Designing an antibody Fv against a Nocardia HIT family protein

The site on this HIT family protein from Nocardia posed a problem of mixed chemistry: a binder had to accommodate aromatic rings, histidines, charges of both signs and exposed loop backbone at once. Structures and effects on binding were all computed, and none was measured.

Target sequence: MVLADELVVVTHRPAQGDWVRPGYLFVEPRRHAATLDRLDDTETIAFARTVRSSISALRQVLEPAHVFTFVAGLSIAGVHLHQHVLTRPVGTARDVAWHNADSPDAPQIHASELDGLCTELAAAMSD

Starting Fv: VH: QVQLQESGPGLVKPSETLSLTCAVSGYSISSGFAWGWIRQPPGKGLEWIGSIDERGKLIYNPSLKSRVTISVDTSKNQFSLKLSSVTAADTAVYYCAGEVEIEEPSLNWGQGTLVTVSS VL: QSVLTQPPSVSAAPGQKVTISCSGSSSNIGEYLVSWYQQLPGTAPKRLIYDDSERASGIPDRFSGSKSGTSATLGITGLQTGDEADYYCGTEDDDGNAVFGGGTKLEIK

The predicted pose of the binder on its target:
Amino acid sequence: MVLADELVVVTHRPAQGDWVRPGYLFVEPRRHAATLDRLDDTETIAFARTVRSSISALRQVLEPAHVFTFVAGLSIAGVHLHQHVLTRPVGTARDVAWHNADSPDAPQIHASELDGLCTELAAAMSD
Amino acid sequence: QVQLQESGPGLVKPSETLSLTCAVSGYSISSGFAWGWIRQPPGKGLEWIGSIDERGKLIYNPSLKSRVTISVDTSKNQFSLKLSSVTAADTAVYYCAGEVEIEEPSLNWGQGTLVTVSS
Amino acid sequence: QSVLTQPPSVSAAPGQKVTISCSGSSSNIGEYLVSWYQQLPGTAPKRLIYDDSERASGIPDRFSGSKSGTSATLGITGLQTGDEADYYCGTEDDDGNAVFGGGTKLEIK
């Protein structure tokens, strides 16, 4: 968990065993909505501000080469609207696709460091 | 090409736990968007059992929720189903499925495995 | 429980067209995207249509999907004997559950 309020939740992609590639966040409205156009104005503003703050926090804490955002996962049951916010680390090979978070050369941290990273990102989102 | 393959016992005794594994090949399970289990009793329709997404969020069919556990083992590139306290009503073909395409949401299905609950 | 209602069967001759209906409610089809699946005998289901009306990769344009209010429709033109299958609609509901129709058997006569 990075941040949660009454309208929006921000989480980091979970560790895969002992290791995690830092800088992959999910921004989700609390209410189940199929698509962005189903949010009301209050929800839309909160969602958009949270995506913006997530990008800023990732840039501040991880200093990536770029940050991508997209929505996916609309086909299987239990899928909710959630925004992927994905960093591309400096030095990523040119042939790594923009949505590929799992390139062999991507930086990793130990899973025990993930809570500390999430705390740091949450603090950066408040700025 | 992503491929999904179910495995597990084809015969389970009443009151025991049905346990199935879905092996994913040609794609990293952690790079997919959703993974799930669907079953189909012989001659009947599809019933969704539950799903897990790339955030680790689990959602179960409410009618089965008290008996269902879905888990992921990223080191083996597998996900699994456990259904406890089975009865003859749980006899079905069990499919695993996954969504891995970003540009065209598409559900990739395993070939299915028949599980018969009988003494 | 099948909360989505499909006719149990439809039939038509080769070269003809059919439609298969899928009726739901405002808490599923009315709010959420509909998919259609084809299940050939003895095989796993295959997605035909996603996002109400988009054809999956490799699906010919004689398959079409549409939605009006709380009902969805799969259309198939130029019927071929290989189209004989069970067809399912699927969507999600307000609680995030997957819901499927009961299935429609298409017979080519």

Numbering runs sequentially along each chain, without an antibody numbering scheme. Binder residues are marked heavy or light, and all others belong to the target. Each mutant was made from the incumbent, the best design so far, and compared with it.

1. The first mutant combined heavy Ile102 to Arg, heavy Leu107 to Asn, light Gly30 to Ser and light Glu31 to Arg. In CDR-H3, heavy Ile102 had packed against Phe70, Trp98 and His99, and heavy Leu107 against Ile76. In CDR-L1, light Gly30 had grazed Arg38, while light Glu31 formed a salt bridge with it. The mutations were predicted to leave a poorer binder, with no reliable pose. Polar groups at hydrophobic contacts and a positive charge facing Arg38 were plausible, but inseparable, causes.

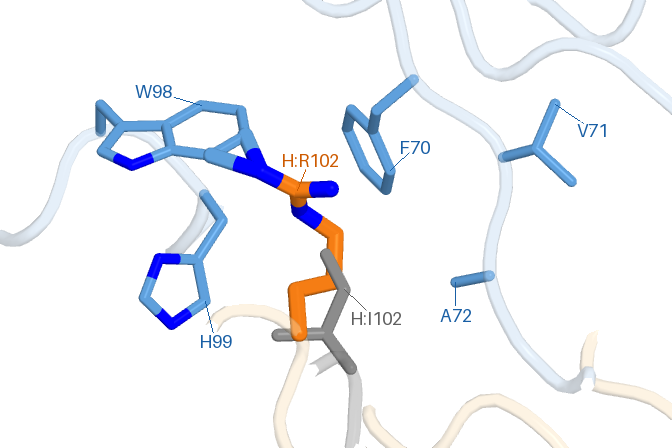
Heavy Ile102 to Arg near target Phe70, Trp98 and His99, with the old side chain gray, the new one orange and target residues blue. Here and below, any dashes link polar atoms that lie close in one sampled model; the discussion ignores those that don't recur across predictions.

2. Heavy Glu54 to Arg was paired with heavy Gly56 to Phe in CDR-H2. The glutamate had lain against Phe26 and hydrogen-bonded to His82 and His84; the glycine had no lasting contact. Predicted affinity decreased. The complex was too uncertain to show which enlargement mattered.

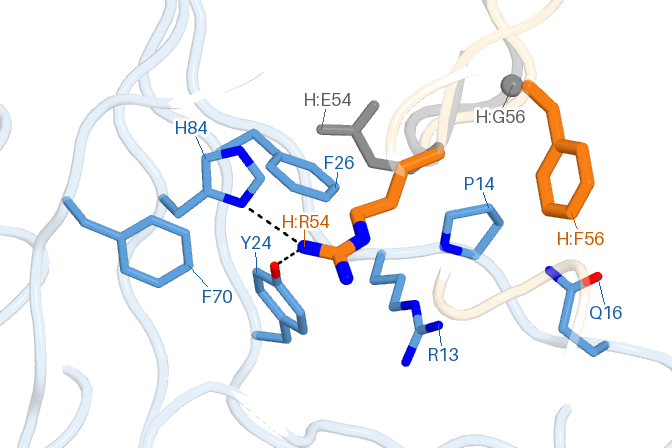
Heavy Glu54 to Arg and heavy Gly56 to Phe near target Arg13, Pro14, Tyr24 and Phe26.

3. Light Glu31 to Gln neutralized the partner of Arg38. In simulations, this mutant was predicted to bind less favorably than the incumbent. Glutamine still touched Arg38 and kept a backbone hydrogen bond to it, but lost the salt bridge. Since the two side chains are similar in size, the negative charge probably mattered.

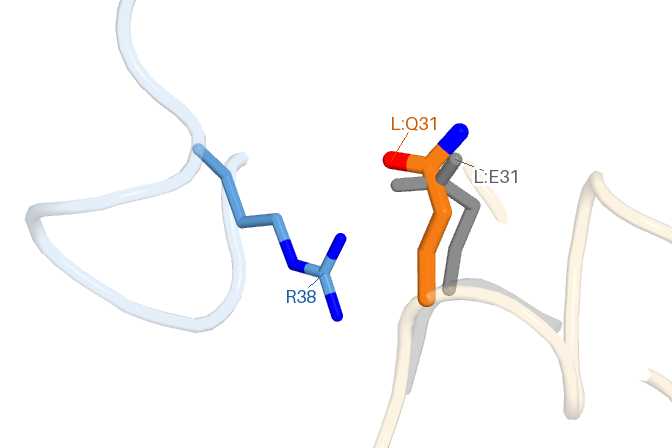
Light Glu31 to Gln beside target Arg38.

4. Heavy Ser31 to Thr came with heavy Arg55 to Val. The serine, in CDR-H1, had hydrogen-bonded to Asp102; the arginine, in CDR-H2, had rested on Phe26 and His82 and paired with Glu28. The mutations were predicted to make the Fv a worse binder, without a dependable pose. Valine could not form the salt bridge, though threonine may also have contributed.

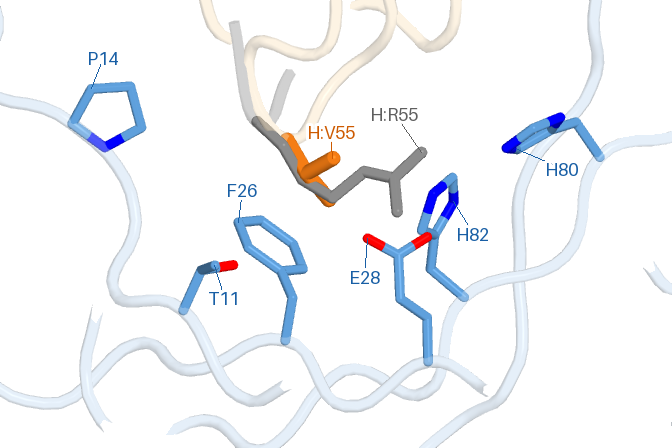
Heavy Arg55 to Val near target Phe26, Glu28 and His82.

5. This mutant carried heavy Ser30 to Ile, heavy Ser31 to Asn, heavy Glu54 to Arg and light Glu92 to Leu. Heavy Ser30 had hydrogen-bonded to Arg13 and Gln16, heavy Ser31 to Asp102, heavy Glu54 to His82 and His84, and light Glu92, in CDR-L3, to His32. Predicted affinity rose sharply, and the mutant became the incumbent.

Heavy Ile30 kept the backbone bond to Arg13 and touched Asp102, while heavy Asn31 bonded to the backbone of Ala101 and Asp102. Heavy Arg54 lay against Tyr24, Phe26 and His84 and hydrogen-bonded to Tyr24 and the His99 backbone, despite the like charge of nearby Arg13. Light Leu92 met Ser75, Ile76 and Val79, a largely nonpolar surface that plausibly suited it. No mutation could take sole credit, and the contrast with mutant 2 suggested that heavy Arg54 depended on context.

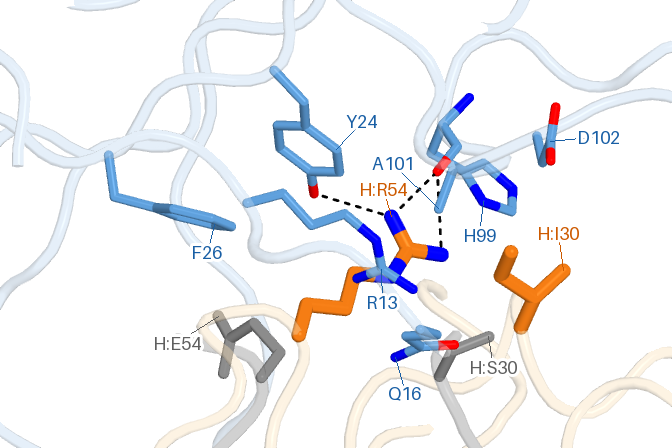
Heavy Glu54 to Arg and heavy Ser30 to Ile near target Arg13, Tyr24, Phe26 and Asp102.

6. Heavy Arg54 to Trp replaced the residue lying against Tyr24 and Phe26, and light Asp94 to His changed a CDR-L3 residue whose backbone had bonded to His32. Together they were predicted to leave a far poorer binder, which could not be placed reliably. A rigid indole may have been unable to reproduce arginine's reach and hydrogen bonds, although the histidine was not tested separately.

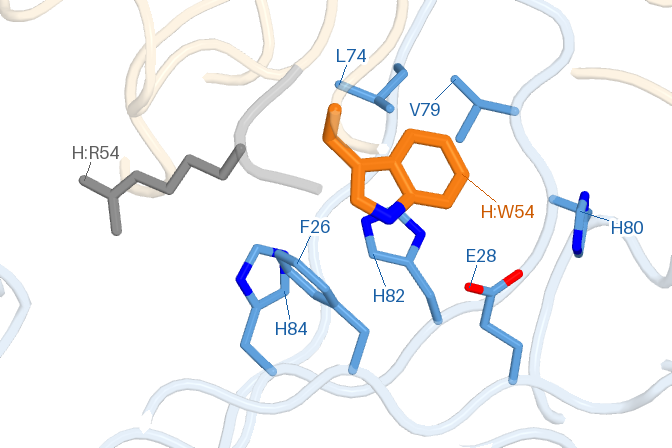
Heavy Arg54 to Trp near target Phe26, His82 and His84.

7. Heavy Trp35 to Met accompanied heavy Ile102 to Leu. The tryptophan, in CDR-H1, had only brushed Ile76; the isoleucine had sat against Phe70, Ala72, Trp98 and His99. Computed affinity fell steeply, and no trustworthy pose emerged. Either the patch was sensitive to side-chain branching or the tryptophan supported the Fv's own structure; the contacts could not decide.

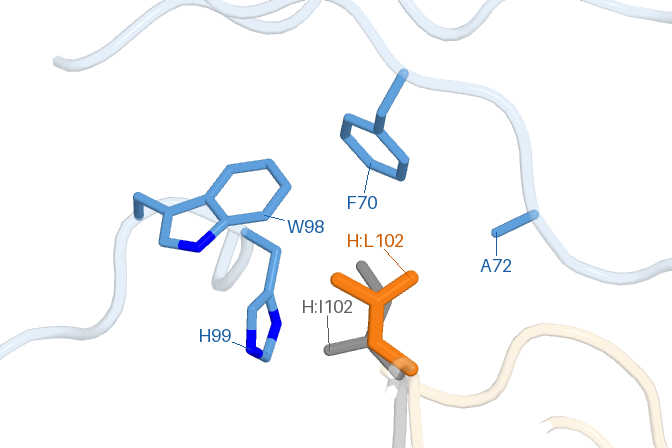
Heavy Ile102 to Leu near target Phe70, Ala72, Trp98 and His99.

8. Heavy Gly56 to Phe was combined with light Asp94 to Leu. The glycine had been just within reach of Pro14, and the aspartate's backbone had bonded to His32. The simulated mutant was predicted to bind more favorably and became the incumbent. The new ring covered Arg13, Pro14 and Gln16, whereas the leucine lost the bond and made only glancing contacts. The ring's added packing was the likelier, though unproven, explanation. Both mutations of mutant 2 were now present in a different background.

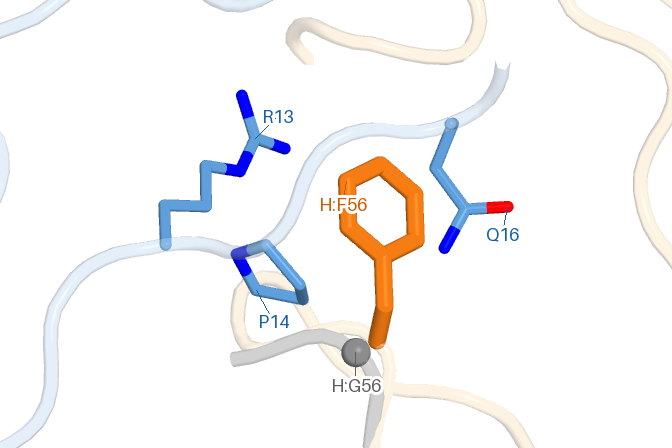
Heavy Gly56 to Phe beside target Arg13, Pro14 and Gln16.

9. Heavy Ile102 to His and heavy Ser106 to Asn both altered CDR-H3. The isoleucine had occupied the patch around Phe70 and Trp98, and the serine had skimmed Ser75. The pair made predicted binding worse. Histidine retained Ala72, Trp98 and His99 but lost Phe70, and asparagine found no steady partner. Isoleucine perhaps fitted best, though all its replacements had come with other mutations.

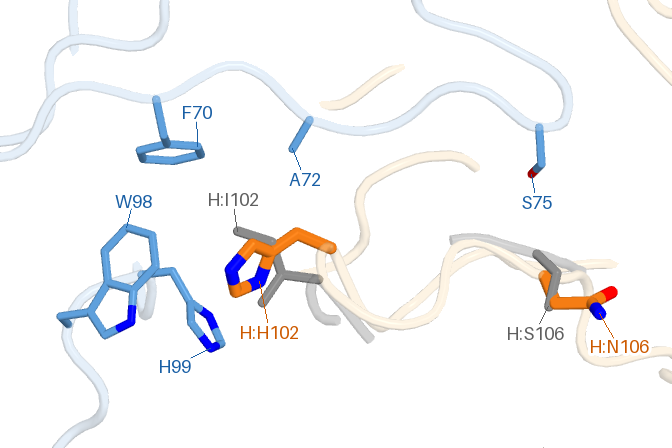
Heavy Ile102 to His and heavy Ser106 to Asn near target Phe70, Ser75, Trp98 and His99.

10. Heavy Arg55 to Gly removed the side chain that had paired with Glu28 and rested on Phe26 and His82. Expected affinity dropped greatly, and the pose became uncertain. This lone mutation implicated the arginine directly, presumably through its charge and packing, although glycine may also have loosened the loop.

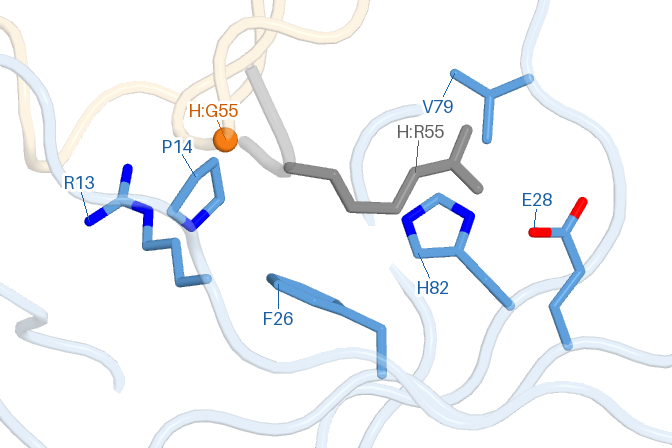
Heavy Arg55 to Gly, laid onto the earlier design's pose, near target Phe26, Glu28 and His82.

11. Light Gly96 to His changed a CDR-L3 residue that had scarcely reached His80. It was predicted to give a better binder and was carried forward. The histidine made no stable target contact, and contacts elsewhere were both gained and lost, so they did not explain the result. An effect on loop shape was possible.

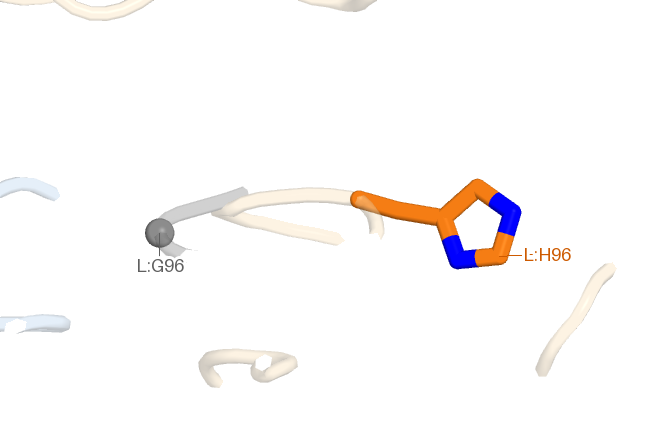
Light Gly96 to His, with the old binder laid onto the new pose and no target residue close enough to draw.

12. Light Asn97 to Arg changed the next residue, previously in faint contact with Val79 and His80. Predicted affinity was roughly maintained, and the incumbent stayed. Arginine packed against Val79 while light Leu92 lost that contact, perhaps an even exchange.

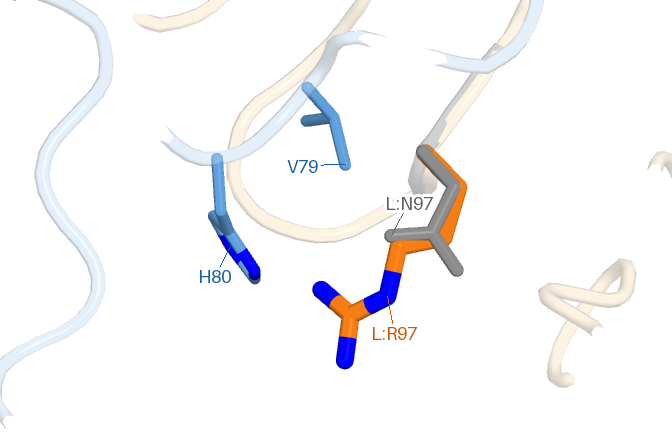
Light Asn97 to Arg near target Val79 and His80.

13. Heavy Arg54 to Gln was joined by light Asp93 to Glu. The arginine had bonded to Tyr24 and the His99 backbone; the aspartate, in CDR-L3, had lightly touched Val79. In simulations, the mutant was predicted to bind far less favorably and lacked a credible pose. Glutamine may have been too short to span the same partners, though the light-chain mutation could not be excluded.

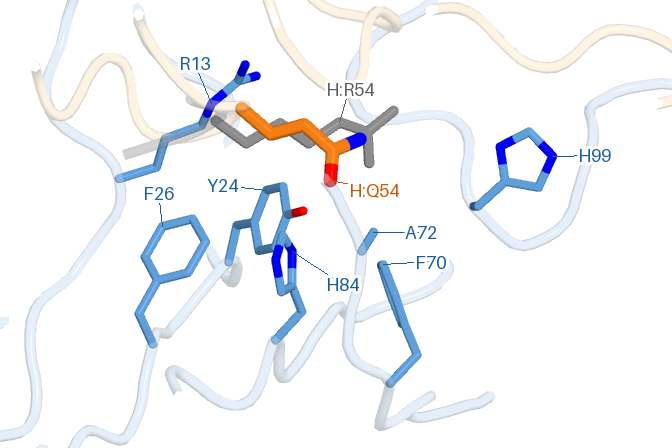
Heavy Arg54 to Gln, laid onto the earlier design's pose, near target Arg13, Tyr24, Phe26 and His99.

14. Heavy Arg55 to Lys came with light Leu92 to Phe. The arginine had engaged Phe26, Glu28 and His82, and the leucine had lain along the loop from Leu74 to Val79. The mutations made modelled binding much worse. Lysine kept the salt bridge and packing, and phenylalanine lost only Gly78. However, heavy Lys57 lost its own bridge to Glu28, and light Tyr32 its bond to the Val79 backbone. Either mutation may have disturbed its neighbors, but the contacts hardly explained so large a decline.

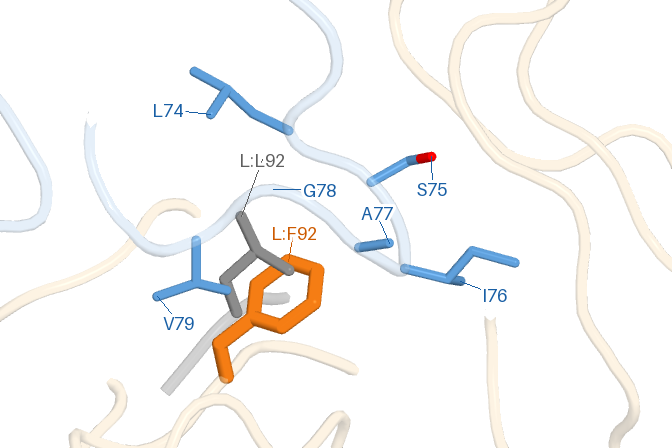
Light Leu92 to Phe beside the target loop from Leu74 to Val79.

The best design was mutant 11, predicted to bind far better than the start, with a confidently modelled interface. It carried heavy Ile30, Asn31, Arg54 and Phe56, and light Leu92, Leu94 and His96.

Final Fv: VH: QVQLQESGPGLVKPSETLSLTCAVSGYSIINGFAWGWIRQPPGKGLEWIGSIDRRFKLIYNPSLKSRVTISVDTSKNQFSLKLSSVTAADTAVYYCAGEVEIEEPSLNWGQGTLVTVSS VL: QSVLTQPPSVSAAPGQKVTISCSGSSSNIGEYLVSWYQQLPGTAPKRLIYDDSERASGIPDRFSGSKSGTSATLGITGLQTGDEADYYCGTLDLDHNAVFGGGTKLEIK

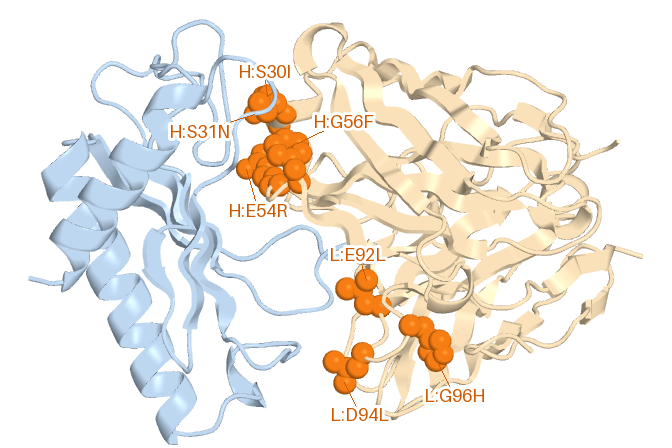
The final complex, with the target pale blue, the binder pale orange and side chains that differ from the start as orange spheres.

Single mutations gave the clearest lessons: the predictions favored arginine at heavy 55 against Glu28, Phe26 and His82, an acid at light 31 facing Arg38, and, for unclear reasons, histidine over glycine at light 96. With less certainty, they favored arginine at heavy 54 against Tyr24 and Phe26, asparagine at heavy 31 for the Ala101 and Asp102 backbone, and an aromatic ring at heavy 56 over Pro14. They also favored aliphatic side chains on the nonpolar patches: heavy Ile102 against Phe70 and Trp98, and light Leu92 and heavy Leu107 against Ile76. Heavy Glu99, never varied, hydrogen-bonded to the backbone from Gly73 to Ser75. The predictions argued against giving up either salt-bridging charge at heavy 55 or light 31, making the nonpolar contacts polar, or assuming that conservative swaps were safe.